The target was the nucleotide exchange factor GrpE from a Chloroflexota bacterium, or possibly one domain of it. Its site was largely helical, mixing hydrophobic and charged side chains.

Target sequence: MPDQQNDLRATEESIQRDADTLKRLEEEKTDLDPRDARVDRISEQVEEVAKGLRDKAVAERELSHEI

Starting antibody Fv: VH: QVQLPESGPRLVKPSETLSLTCSVSGESINYVHSAWTWIRQHPGKGLEWIGNILYNGRTNYSPSLKTRLTISIDTSKNQFYLRLNSATAADTAVYYCAREYILRLPGIPLYPDIDVWGQGTTVTVSS VL: DIVMTQSPLSLPVTPGEPASISCRSSQSLLNFLGLTFLDWYLQKPGQSPQLLIYLVSARFSGVPDRFSGSGSGTYFTLKISRVEAEDVGVYYCMQSLESPPTFGQGTKVEIK

The structures and binding outcomes described here were computed, and no experimental measurement supports them. Numbering is sequential along each chain. Binder residues are marked HC (heavy chain) or LC (light chain), and unmarked residues belong to the target. Each round modified the best design so far, termed the template.

Round 1 introduced HC Pro112Thr/LC Leu33Tyr/LC Glu98Lys. Of the original residues, only LC Leu33 made steady contact, with Ala19 and Leu22. The variant's predicted affinity came out ahead, and it became the template. LC Tyr33 additionally reached Leu53, while LC Phe32 settled against Leu22, Lys23 and Glu26. The larger ring may have covered this hydrophobic patch better, although its contribution was not isolated.

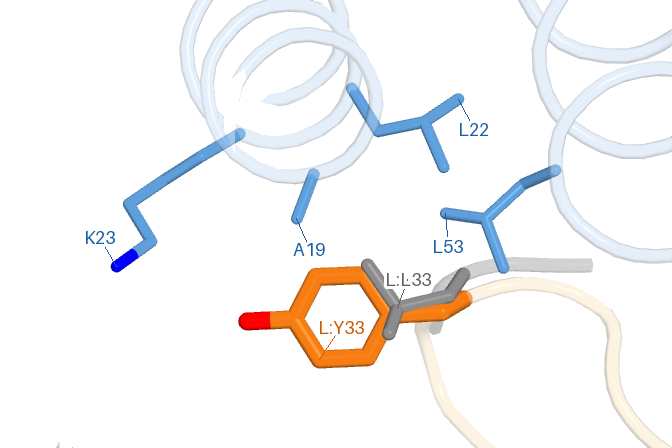
LC Leu33Tyr, with the old side chain gray, the new one orange, and target residues Ala19, Leu22, Lys23 and Leu53 blue. The close-ups each come from a single predicted structure, whose polar contacts are dashed; only those that persist from model to model count as bonds in the text.

In round 2, HC Asp115Glu/LC Leu35Arg altered a salt bridge partner of Arg61 and a leucine resting on Leu53 and Arg54. Predicted binding was greatly reduced. No reliable pose emerged, but a charge placed beside Leu53 and the like-charged Arg54 was a plausible cause.

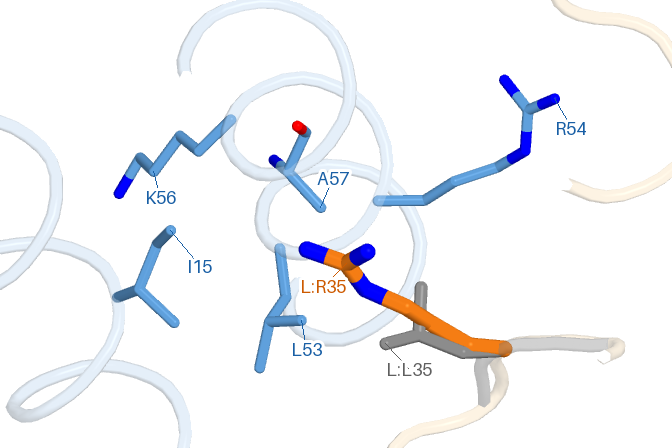
LC Leu35Arg, overlaid on the template pose, with Ile15, Leu53, Arg54, Lys56 and Ala57.

Round 3, HC Ile108Val/HC Asp115Glu, lengthened the same acid and shortened an isoleucine that grazed Gln16. The model suggested little effect on recognition, and the template stayed. HC Val108 met Ala19, while HC Glu115 kept the salt bridge and hydrogen-bonded to His65. This tolerance implicated LC Leu35Arg in the preceding loss.

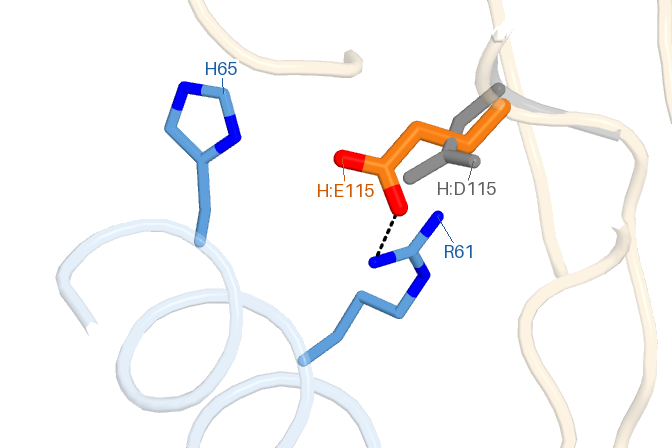
HC Asp115Glu with Arg61 and His65.

Round 4, LC Gly34Asp/LC Tyr54Ser, replaced a glycine just touching Ala50 and a framework tyrosine lying against Arg61. With this modification, computed affinity fell. LC Asp34 packed against Ala50, but LC Ser54 only brushed Arg54 and Arg61. Either the lost ring or an acid on a nonpolar surface could have been responsible.

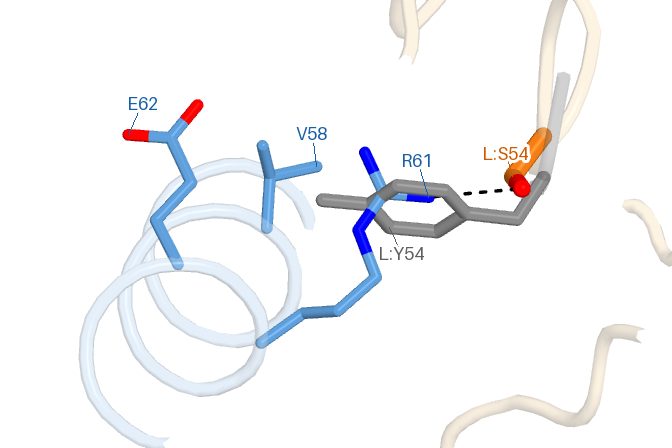
LC Tyr54Ser with Val58, Arg61 and Glu62.

Round 5, HC Glu100Ala/LC Gly34Phe, changed a glutamate without steady contact and the same glycine near Ala50. Once both were introduced, the modelled interaction strengthened, and they were retained. LC Phe34 lay across Leu22, Val46 and Ala50, probably filling hydrophobic space that glycine had left empty, though removing the acid may also have helped.

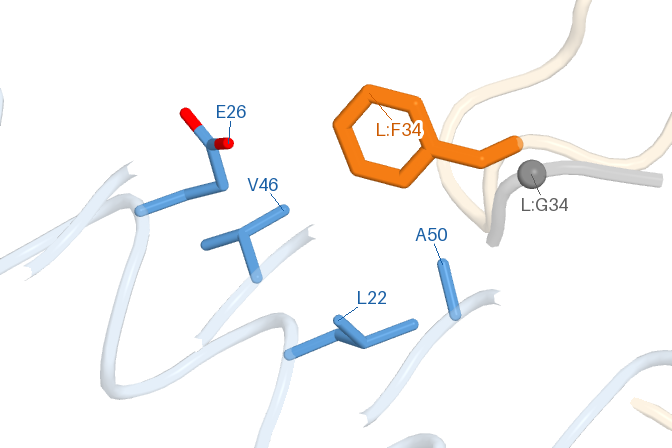
LC Gly34Phe with Leu22, Glu26, Val46 and Ala50.

Round 6 tested HC Tyr31Asn/HC Pro106Ser. The tyrosine had touched Ser64 and hydrogen-bonded to its backbone, whereas the proline had no stable partner. Predicted affinity came out behind the template's. HC Asn31 disengaged, and HC Ser106 hydrogen-bonded to Gln16. That gain apparently failed to offset losing the tyrosine's contacts or the proline's rigidity.

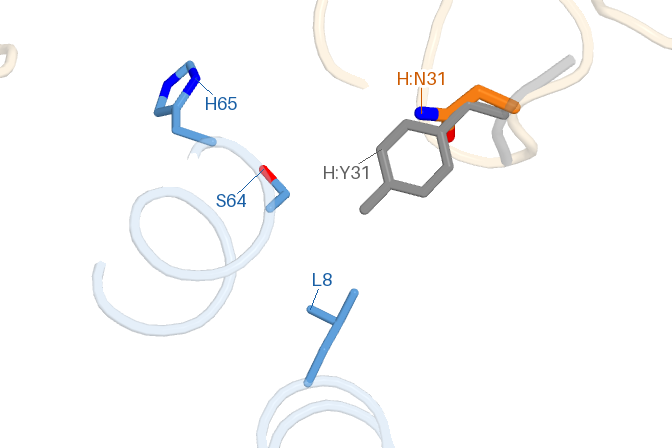
HC Tyr31Asn with Leu8, Ser64 and His65.

In round 7, LC Leu35Phe/LC Ser57Tyr enlarged the leucine on Leu53 and Arg54 and a serine hydrogen-bonded to Arg54. Binding was predicted to be much reduced. The variant could not be placed confidently; the rings may have crowded Arg54.

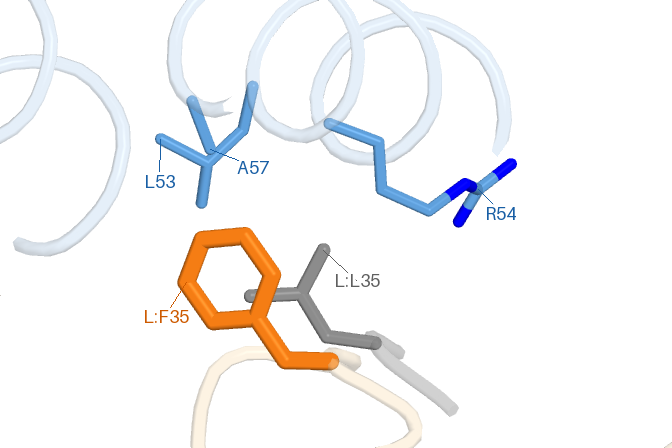
LC Leu35Phe with Leu53, Arg54 and Ala57.

Round 8, HC Tyr31Asn/LC Ala58Gln, again replaced the tyrosine on Ser64, now alongside an alanine skimming Arg54 and Val58. The model suggested enhanced recognition, and the variant became the template. LC Gln58 rested on Val58. HC Asn31 made only marginal contact, but nearby HC His33 reached Leu8 and hydrogen-bonded to Glu60. The tyrosine thus appeared dispensable, casting suspicion on HC Pro106Ser in round 6.

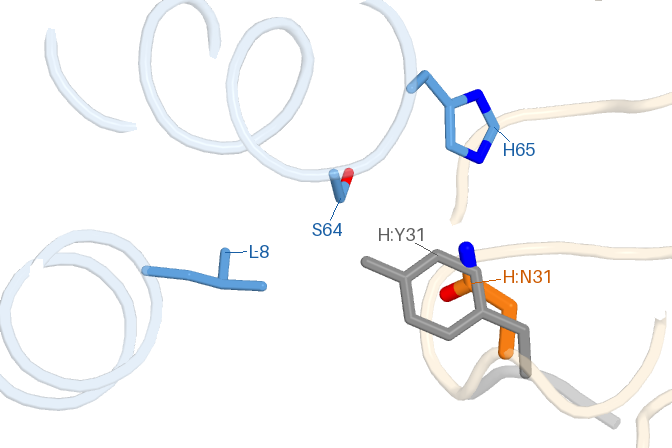
HC Tyr31Asn beside Leu8, Ser64 and His65.

Round 9 introduced HC Ser34Asn/HC Asp115Gly. Both original residues hydrogen-bonded to His65, and the aspartate also paired with Arg61. So modified, the binder lost predicted affinity. Both replacements made only glancing contact, suggesting that this polar network mattered. Glycine, unlike the glutamate tolerated earlier, offered Arg61 no countercharge.

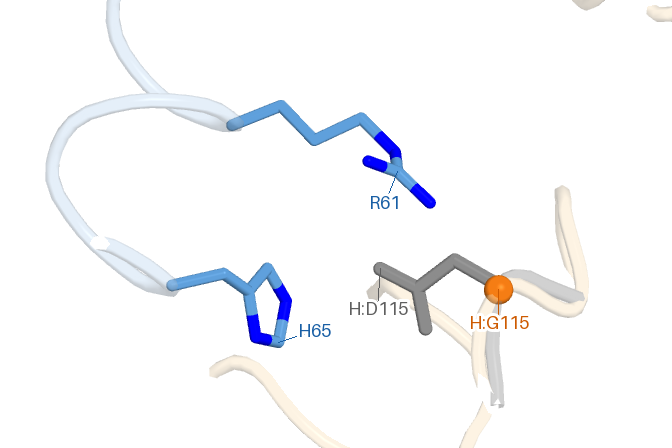
HC Asp115Gly with Arg61 and His65.

Round 10 combined HC Leu105Asn/LC Phe32Arg/LC Tyr54Asp. The leucine had covered Ile15, Gln16, Ala19 and Leu53, the phenylalanine Lys23 and Glu26, and the tyrosine Arg61. With these substitutions in place, the computed interaction weakened sharply. No dependable pose was obtained, but exchanging so much nonpolar surface for polar groups probably undermined packing.

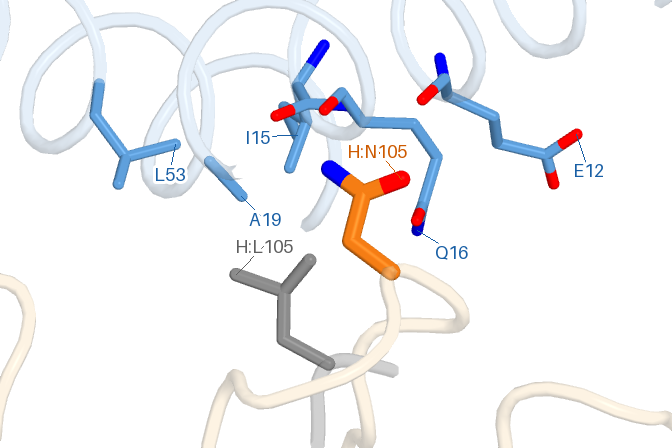
HC Leu105Asn, overlaid on the template pose, with Glu12, Ile15, Gln16, Ala19 and Leu53.

Round 11, HC Leu105Phe/LC Tyr33Thr, changed that leucine again, together with the tyrosine spanning Ala19, Leu22 and Leu53. Predicted affinity came out far behind. HC Phe105 kept most of the leucine's contacts, whereas LC Thr33 reached only Leu53. Uncovering Leu22 was a likely cost, although the bulkier phenylalanine could have contributed.

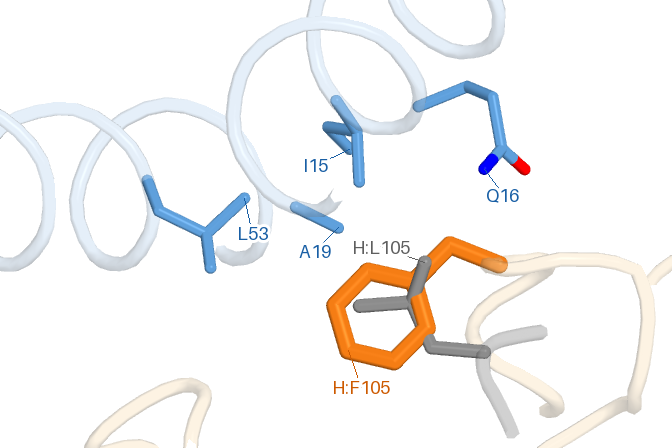
HC Leu105Phe with Ile15, Gln16, Ala19 and Leu53.

Round 12 tested HC His33Ser/LC Phe34Val. The histidine had nestled among Leu8, Glu12, Glu60 and Ser64, hydrogen-bonding to both glutamates and, through its backbone, to His65. The phenylalanine had touched Glu26, Val46 and Ala50. Expected binding was markedly reduced. HC Ser33 scarcely reached the target and LC Val34 retained only Ala50, so both seemed too short.

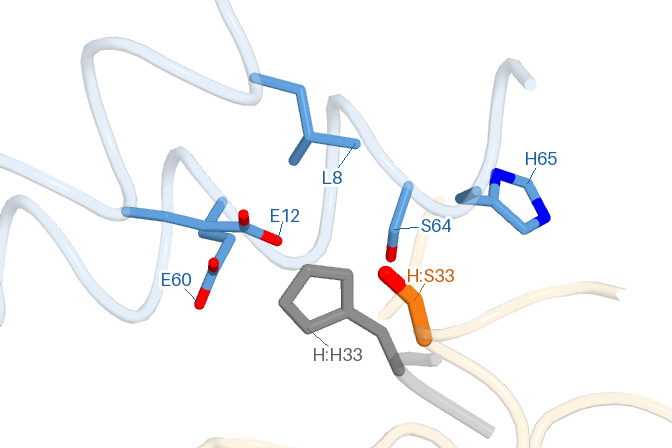
HC His33Ser with Leu8, Glu12, Glu60, Ser64 and His65.

In round 13, HC Leu103Ile/LC Phe34Tyr/LC Ser61Asn altered a leucine on Ile15 and Ala57, the same phenylalanine, and a serine grazing Glu66. The model suggested hindered recognition. LC Tyr34 preserved the ring's packing and hydrogen-bonded to Glu26, but HC Ile103 lost Ile15 and LC Asn61 had no steady partner. Isoleucine's different branching may have fitted less well.

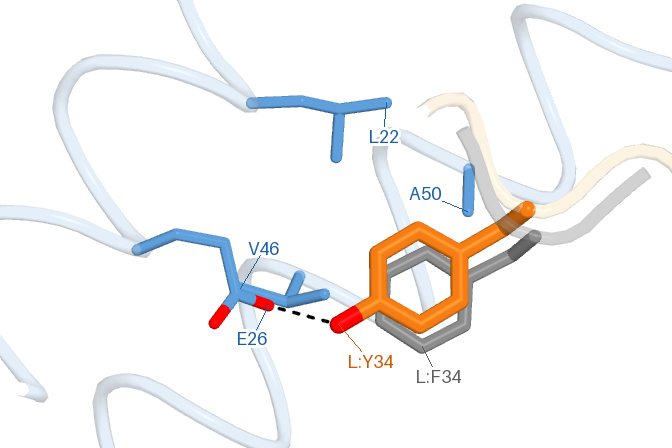
LC Phe34Tyr with Leu22, Glu26, Val46 and Ala50.

Round 14 introduced HC Tyr101Phe/HC Leu103Phe/HC Asp113Glu. The tyrosine had hydrogen-bonded to Glu60 while lying against it, Arg61 and His65; the leucine had spanned Ile15 and Ala57; the aspartate had formed a salt bridge with Arg61. Through these changes, computed affinity fell steeply. The salt bridge survived, but HC Phe101 lacked the hydroxyl for Glu60 and HC Phe103 missed Ile15, making these the likelier causes.

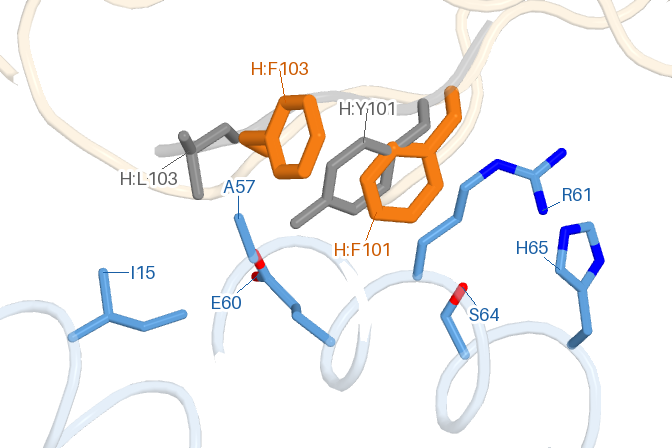
HC Tyr101Phe/HC Leu103Phe with Ile15, Ala57, Glu60, Arg61, Ser64 and His65.

Round 15, HC Ala35Gly/HC Asp113Gly, replaced an alanine without steady contact and that same partner of Arg61. Once both glycines were introduced, the predicted interaction strengthened, and they were carried forward. Neither engaged the target. HC Pro106 met Ala19 and LC Ser61 hydrogen-bonded to Glu66, while HC Leu105 lost packing. These contacts did not readily explain the gain; the HC CDR3 loop may have adopted a less strained shape.

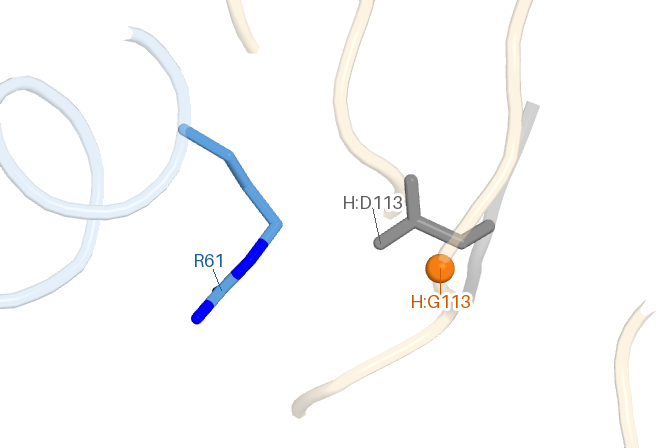
HC Asp113Gly with Arg61.

Round 16 tested HC Arg99Leu/HC Tyr101Arg. The arginine had hydrogen-bonded to the side chain and backbone of His65, and the tyrosine to Glu60 and the Ala57 backbone. Predicted affinity trailed the template's by a wide margin. HC Leu99 lost contact, and HC Arg101 touched Arg61 and bonded to His65, apparently a poor replacement for the original network.

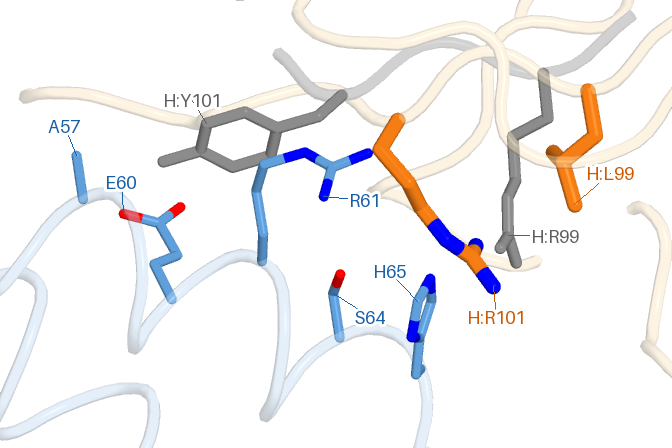
HC Arg99Leu/HC Tyr101Arg with Ala57, Glu60, Arg61, Ser64 and His65.

Round 17, HC His33Asn/HC Arg99Gln, substituted amides for the histidine bridging Glu12 and Glu60 and the arginine holding His65. Modelled binding was severely reduced. HC Asn33 merely brushed the glutamates, and HC Gln99 made no lasting contact. Polarity alone seemed insufficient without the original shape, reach or charge.

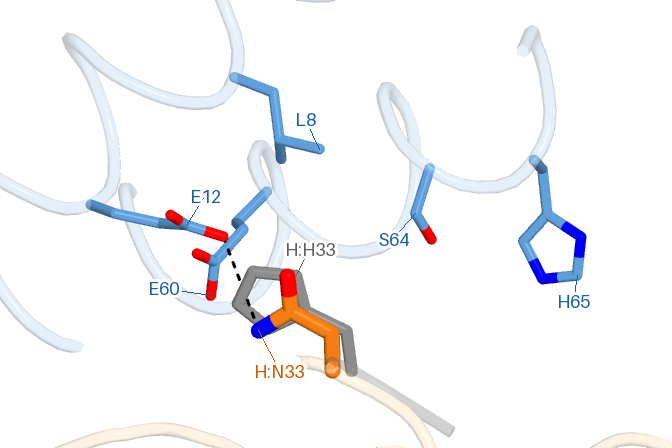
HC His33Asn with Leu8, Glu12, Glu60, Ser64 and His65.

The best design was therefore that of round 15, which also carried the substitutions of rounds 1, 5 and 8. It had a confidently modelled interface and was predicted to bind far better than the starting Fv.

Final sequence: VH: QVQLPESGPRLVKPSETLSLTCSVSGESINNVHSGWTWIRQHPGKGLEWIGNILYNGRTNYSPSLKTRLTISIDTSKNQFYLRLNSATAADTAVYYCARAYILRLPGIPLYTGIDVWGQGTTVTVSS VL: DIVMTQSPLSLPVTPGEPASISCRSSQSLLNFYFLTFLDWYLQKPGQSPQLLIYLVSQRFSGVPDRFSGSGSGTYFTLKISRVEAEDVGVYYCMQSLKSPPTFGQGTKVEIK

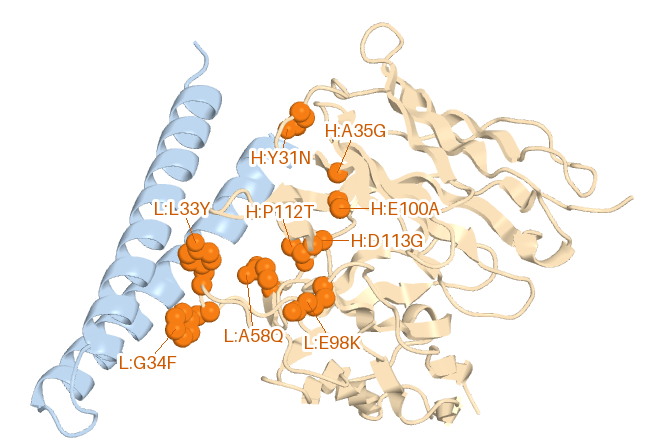
The final complex, with the target pale blue, the binder pale orange, and side chains differing from the start as orange spheres.

Overall, the predictions favored aromatic rings at LC 33 and LC 34, covering the hydrophobic surface of Ala19, Leu22, Val46, Ala50 and Leu53, and leucine at HC 103, spanning Ile15 and Ala57. On the polar surface, they favored HC His33 between Glu12 and Glu60, HC Tyr101 bonded to Glu60, and HC Ser34 and HC Arg99 at His65. Arg61 was best served by LC Tyr54 and an acid at HC 115, whereas the acid at HC 113 was dispensable. LC Leu35 and LC Ser57 suited the surroundings of Arg54, with LC Gln58 reaching Val58.

The predictions disfavored added bulk or positive charge beside Arg54, small or charged replacements for the light-chain rings, and disruption of the hydrogen bonds around Glu60 and His65. Because substitutions were always tested in combination, each positional preference remained an inference.